The target is the biotin carboxyl carrier protein of acetyl-CoA carboxylase from Bacillota, possibly a single domain of it.

Target sequence: MSFEEILKLIDHVSDSALTSFKYEEEGLKLSLQCGEKTVLTAAPAMLSTDSVEKSREKEQKKSREPEGNLVKSPLVGTFYAAPSQDAAPYVKVGDTVKKGQVLAIVEAMKLMNEIESDFDGTVAEICVENGESVEYGKILFRII

Starting minibinder sequence: SLRLRAEIRNTFLVMVIAYRNYRRAVRRGESPDDAARRMSAPGGMSAAEFIEYMRELYELLMRLIREFLQ

A model of the two together, with the target as the first chain:
Amino acid sequence: MSFEEILKLIDHVSDSALTSFKYEEEGLKLSLQCGEKTVLTAAPAMLSTDSVEKSREKEQKKSREPEGNLVKSPLVGTFYAAPSQDAAPYVKVGDTVKKGQVLAIVEAMKLMNEIESDFDGTVAEICVENGESVEYGKILFRII
Amino acid sequence: SLRLRAEIRNTFLVMVIAYRNYRRAVRRGESPDDAARRMSAPGGMSAAEFIEYMRELYELLMRLIREFLQ
């Protein structure tokens, strides 16, 4: 798969309501899930046995945890609460947010990746501090 | 190794998320250079530099995948 083909795939997935996409080459599986909630998964072939096809309702089923919806880091990187050192934070506890609203940055590999809320609601908790290192799946925000 | 898998995952997701956000910004009417600069670490990239960096990430990803499959 060429560089240009990957970029076209990413662009095309961004525009469509695809709920899953699987690619397998030489024992490596790459899975993409797209829709109203964008969940992207990359794994070697040995790790792709987890079902992604059922994922739309899975995040809601995880609500056995404390109340609210969780915004998690899609990346390993550094959490920043504001767009720059001189700027006010994007949000504070108690703020009302809308789906698609930028809440923070996770910086990874020289890129400032904006983290958007997946939910409408009120910020109940900010679970990380500015400048904190985060791992894939780290809970960043709780929205109620 | 588990470390190599994690590096593959993170490199792939960084590339996907960054390029997707860049394209969304441009489609919403942001200039390509402004979108690329906003998506970059301090110092900023032009749109051309951003696309070249996406190619560098792709090449890194391919090297990591080849190493993992050995």

Nothing was tested in an assay: all structures and effects on binding are model predictions.

The first variant, L2H+L13Q, edits helix 1 of the binder and is predicted to bind more tightly than the starting design. Position 2 makes no lasting contact as either residue. L13 rested against target L40 and Y136, whereas Q13 only brushes P74, L75 and Y136. Elsewhere, binder N21 gains a hydrogen bond to the backbone of target E114, and binder I51 meets target F3. The benefit may come from these adjustments, though neither edit is isolated. Both are carried into the running best.

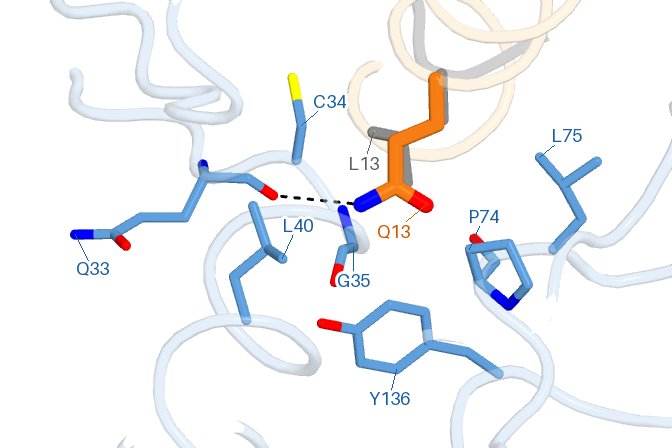
L13Q near target P74, L75, L40 and Y136, with the old side chain in gray, the new one in orange and target residues in blue. Here and below, any dashes link polar atoms that lie close in one sampled model; the text goes by what most predictions agree on, which may be fewer bonds.

For V16E+R20L, also in helix 1, computed binding goes down. Binder position 16 trades contact with target I10 for L32, while L20 keeps the arginine's contact with target S14 and adds I10. Placing a carboxylate among hydrophobic side chains is a plausible cost, as is removing a positive charge near an acidic target helix.

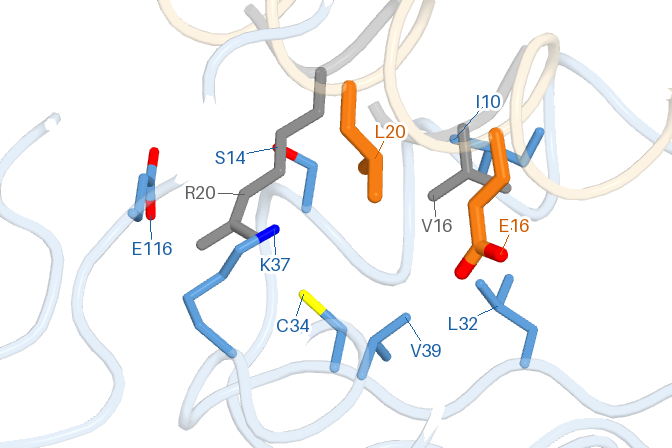
V16E and R20L with target I10, S14, L32 and E116.

V14M alone is computed to be strongly unfavorable. Binder V14, in helix 1, sits against target L75 and M109, and methionine keeps both while reaching A108. However, binder T11, F12 and N21 lose their packing against target M109, L32 and E114, respectively. The longer side chain probably overfills a snug site and disturbs the seating of the helix.

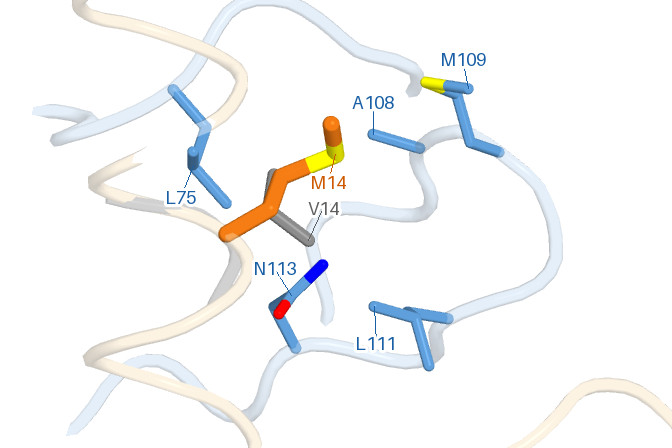
V14M with target L75, A108 and M109.

The predicted effect of Y53R+L57Y, in helix 3, is strongly negative. Binder Y53 hydrogen-bonded to the backbone of target M109 and lay against K110 and L111, which R53 merely grazes. Y57 takes over the hydrogen bond and touches M109 and L111, but binder F50 loses L111. A flexible cation beside target K110 may be a poor substitute for a ring, and the bulkier residue 57 may add crowding.

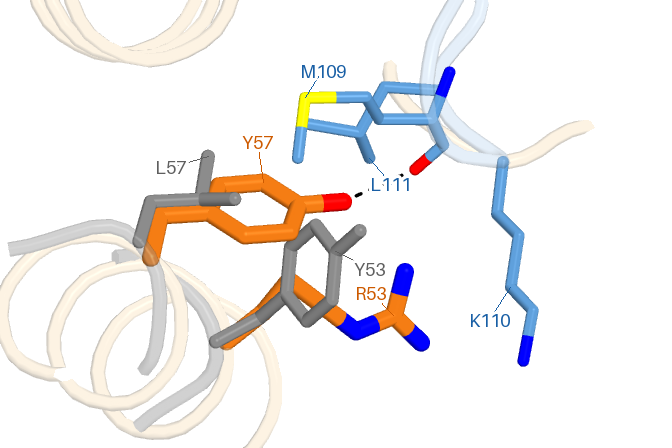
Y53R and L57Y with target M109, K110 and L111.

A18I+Y53F is predicted to diminish binding. In helix 1, I18 makes fuller contact with target L111 and N113 than alanine did. F53 retains L111 but loses K110 and, lacking a hydroxyl, the hydrogen bond to the M109 backbone. Binder N10 also loses its bond to the backbone of target V76. The missing hydrogen bonds likely outweigh the added packing, although either edit could be responsible.

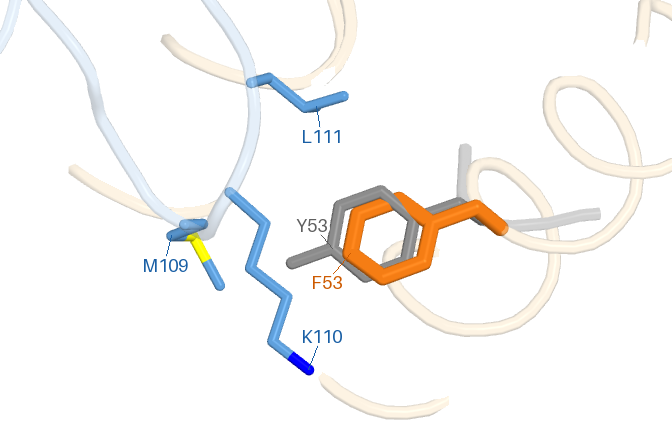
Y53F with target M109, K110 and L111.

With R9A+R27D+L61F+F68M, the binder is predicted to bind more weakly. In helix 1, A9 gives up the arginine's contact with target Y136, and D27 gives up salt bridges to target D11 and D15. Helix 3 offers little in return: F61 just reaches target L30 and L32, and position 68 is unengaged before and after. Reversing the charge opposite two aspartates is the most evident liability.

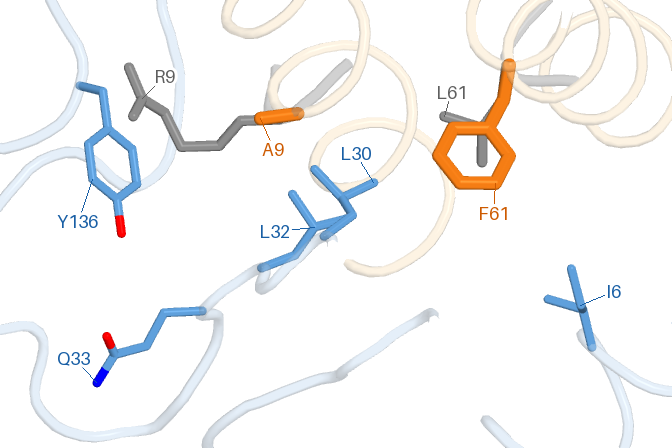
R9A and L61F with target Y136, L30 and L32.

Computed binding goes down sharply for N10G+F12H+Y19T+R38T. In helix 1, G10 loses the hydrogen bond to target V76, T19 loses the tyrosine's contacts with target L7 and I10, and H12 meets target D15 in place of L32. In helix 2, T38 cannot keep the salt bridge to target E114. The binder shifts position, probably because several anchors disappear together.

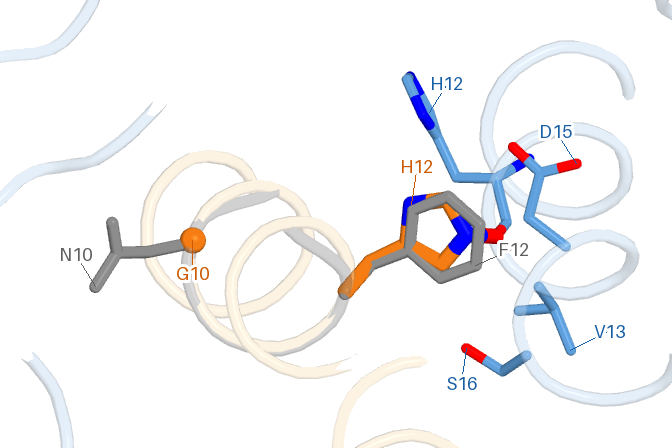
N10G and F12H with target H12, V13, D15 and S16, with the old binder overlaid on the new pose.

R9I+N10F+F12Y+A18K is predicted to diminish binding greatly. The original helix 1 residues touched target Y136, V76, L32 and, lightly, L111 and N113. No reliable binding arrangement emerges for the variant, so its contacts cannot be interpreted. Phenylalanine at 10 cannot donate a side-chain hydrogen bond and lysine at 18 would put charge beside target L111, but these explanations are tentative.

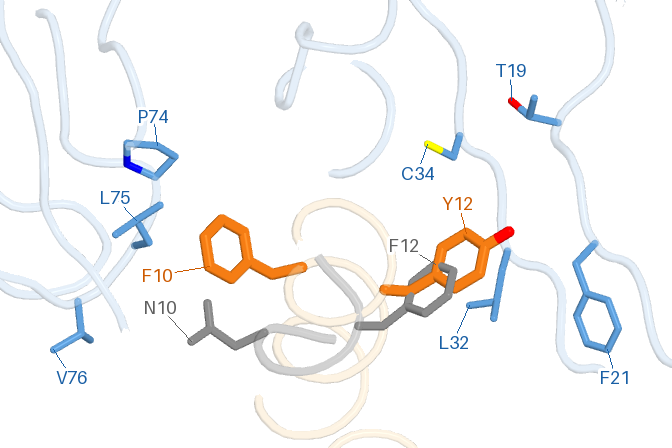
N10F and F12Y with target F21, L32, L75 and V76.

The single helix 2 edit R38H is computed to be unfavorable. The salt bridge to target E114 disappears, and histidine only skims target M112. Being shorter and mostly uncharged, it probably cannot serve the glutamate as arginine does in this design.

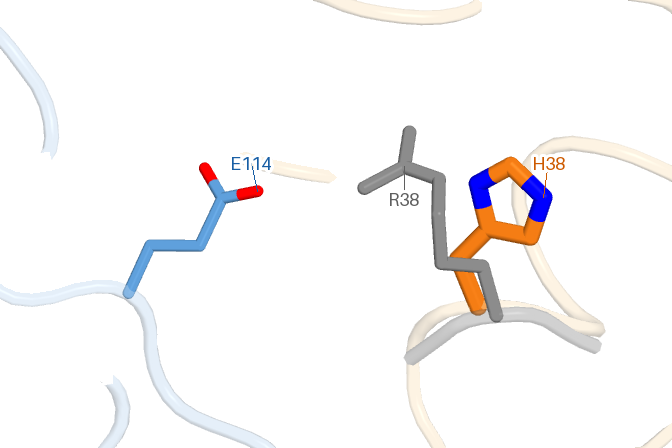
R38H with target E114.

For V14M+Y58M, the predicted effect is large and negative. Binder M14 again extends to target A108, and binder T11 again loses target M109. In helix 3, M58 retains target F3 and I6 but lacks the tyrosine's contact with S2 and its hydrogen bond to the M1 backbone. The pose also moves. Since V14M alone had a large predicted cost, the share of Y58M is unclear.

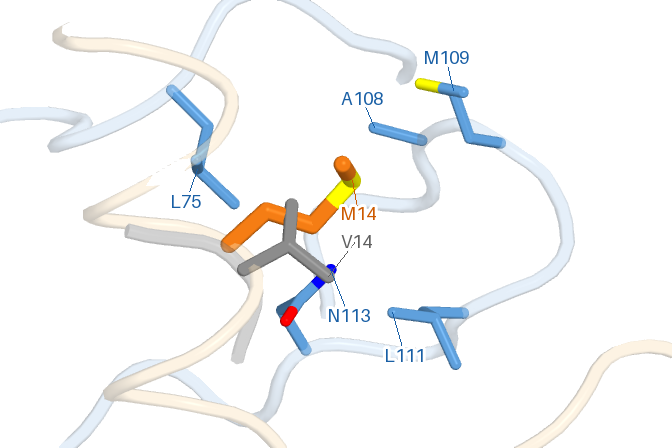
V14M in the double variant, with target L75, A108, M109 and L111.

N10Q, in helix 1, is predicted to boost binding. Like asparagine, glutamine lies against target V76 and hydrogen-bonds to its backbone, while binder F12 and L57 lose contact with target L32 and M109, respectively. These contacts do not explain the gain, though an extra methylene may let the amide bond with better geometry. N10Q joins the running best.

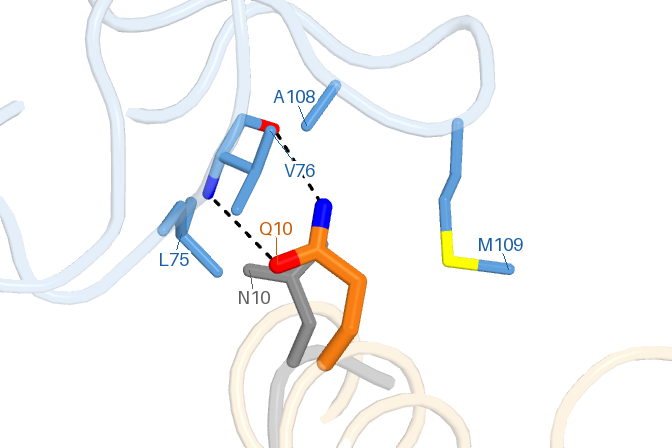
N10Q with target L75, V76, A108 and M109.

Q13L+M39L+Y53H+Y58F leaves computed binding essentially unchanged. Binder Q13, which in the running best contacts target L32 and P74, becomes a leucine in light contact with P74 and L75. In helix 2, L39 keeps a backbone hydrogen bond with target M112 and adds contact with E114. H53 reproduces the tyrosine's interactions, including the bond to target M109, while F58 keeps its packing but loses the bond to target M1. Small gains and losses may cancel, and the edits are not kept.

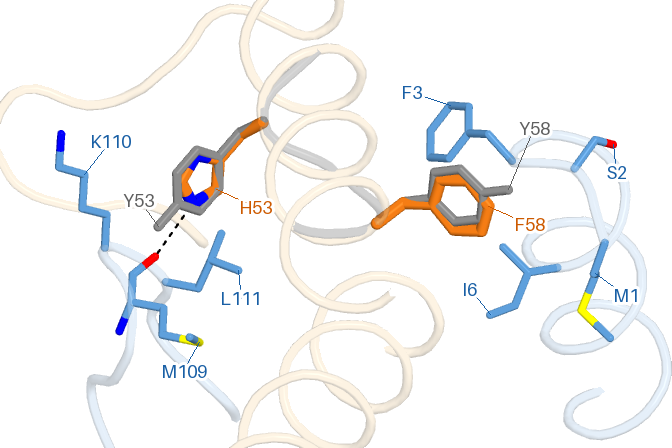
Y53H and Y58F with target M1, F3, I6, M109, K110 and L111, with the old binder overlaid on the new pose.

The predicted effect of V16N is neutral. Binder V16 now lies against target I10 and L32, and asparagine touches both only lightly. Binder F12 regains L32, which may compensate. Position 16 thus seems to tolerate a small, uncharged polar residue, but the running best keeps valine.

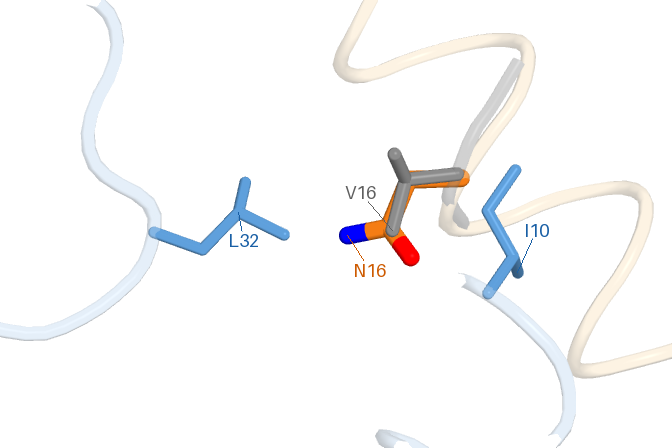
V16N with target I10 and L32.

V14P+F50Y+Y53F+M54F is predicted to bind far more weakly, and the model cannot place it with confidence. Binder V14, F50 and Y53 had surrounded target M109 to L111, and M54 had touched target F3. Proline is likely to distort helix 1, and F53 again lacks a hydrogen-bond donor, but the cause cannot be assigned to one edit.

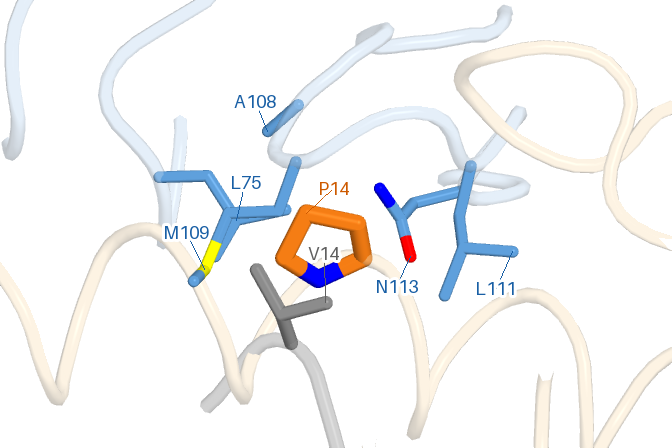
V14P with target L75, A108, M109 and L111, with the variant overlaid on the earlier design's pose.

R5K makes no appreciable difference to computed binding. In the running best this helix 1 position has no persistent partner on the target, and lysine preserves the charge without finding one. The edit is not retained.

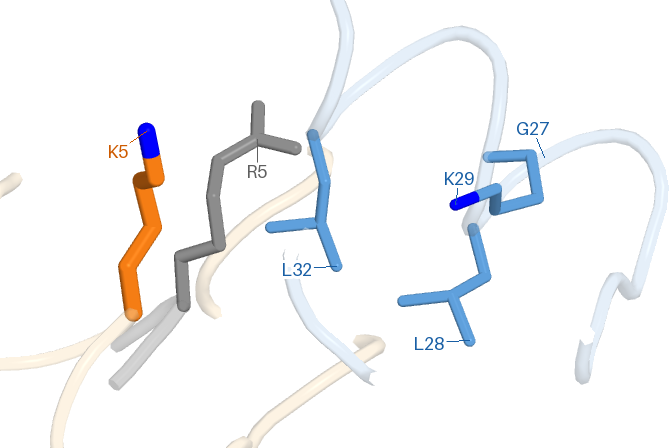
R5K near target G27, L28, K29 and L32.

Computed binding goes up with M39Y+P42G+Y53H+L60R. Binder Y39 keeps the backbone pairing with target M112 and now both lies against and hydrogen-bonds to E114. Binder N21 also bonds to E114, while the salt bridge from binder R38 is lost, suggesting that this glutamate can be satisfied in more than one way. H53 preserves the tyrosine's interactions, R60 sits more firmly against target M109 than leucine did, and loop position 42 stays off the target. Binder V14 and A18 gain contact with target L111. No edit is isolated, and all four enter the running best.

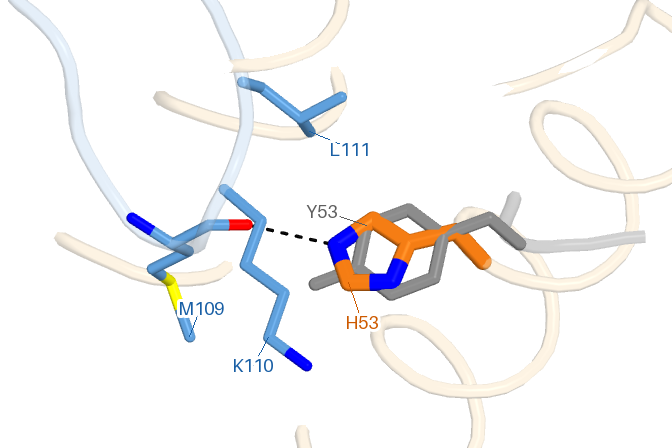
Y53H with target M109, K110 and L111.

Q10N+V16I+Y39R+Y58F is computed to be unfavorable. Binder N10 still bonds to target V76 but lacks the contact that Q10 makes with L75 in the running best. I16 loses target L32, and F58 loses the hydrogen bond to target M1. R39 forms a salt bridge with target E114, yet binder N21 loses a hydrogen bond to that residue. The reversal at position 10 probably contributes, given the earlier result for N10Q alone.

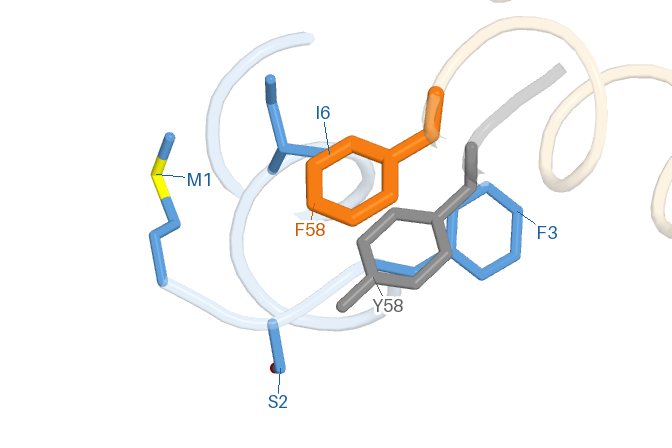
Y58F with target M1, S2, F3 and I6.

With R20K, predicted binding stays about level. Binder R20 rests against target S14, whereas lysine makes only glancing contact with I10, S14 and E116. Keeping a long, positive side chain may be sufficient here, and arginine stays.

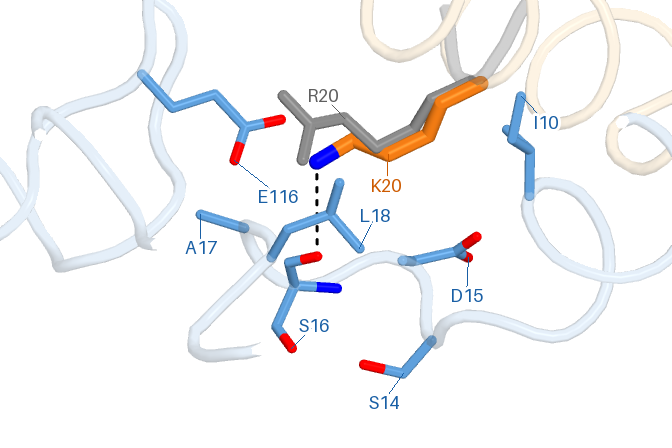
R20K with target I10, S14 and E116.

The best design overall carries L2H+N10Q+L13Q+M39Y+P42G+Y53H+L60R. It is predicted to bind much more tightly than the starting design, with a confidently modelled interface.

Final sequence: SHRLRAEIRQTFQVMVIAYRNYRRAVRRGESPDDAARRYSAGGGMSAAEFIEHMRELYERLMRLIREFLQ

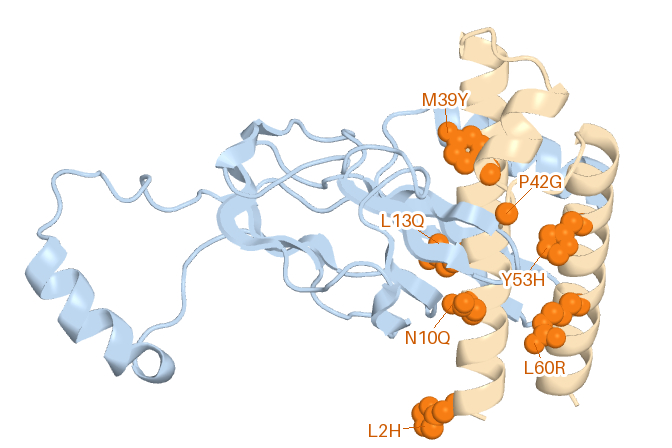
The final complex, with the target in pale blue, the binder in pale orange and side chains that differ from the start as orange spheres.

The predictions favor a binder that grips two regions of this target. The first comprises target P74 to V76 and M109 to E114, where hydrophobic side chains lie beside accessible backbone groups. Binder position 14 does best with compact valine, and position 10 with an amide that bonds to the V76 backbone, preferably glutamine. Position 53 suits a ring that can donate a hydrogen bond to the M109 backbone, either tyrosine or histidine. Binder A18, F50 and L57 add packing, and the backbones of residues 39 and 41 pair with target M112 and K110. Target E114 appears to want a polar partner, supplied by binder R38 in earlier designs and by Y39 with N21 in the final one.

The second region is the target's N-terminal helix. Its hydrophobic F3, I6, L7 and I10 are covered by nonpolar and aromatic binder residues, including Y19, M54 and Y58, while its acidic E4, D11 and D15 pair with binder R55, R23 and R27. Conservative changes at binder positions 5 and 20, and asparagine at 16, appear tolerated.

The predictions argue most directly against methionine at 14, and against histidine at 38 while E114 depends on that arginine. With less certainty, because the edits came in groups, they disfavor proline at 14, acidic residues at 16 or 27, a shortened side chain at 19, glycine or phenylalanine at 10, and phenylalanine or arginine at 53.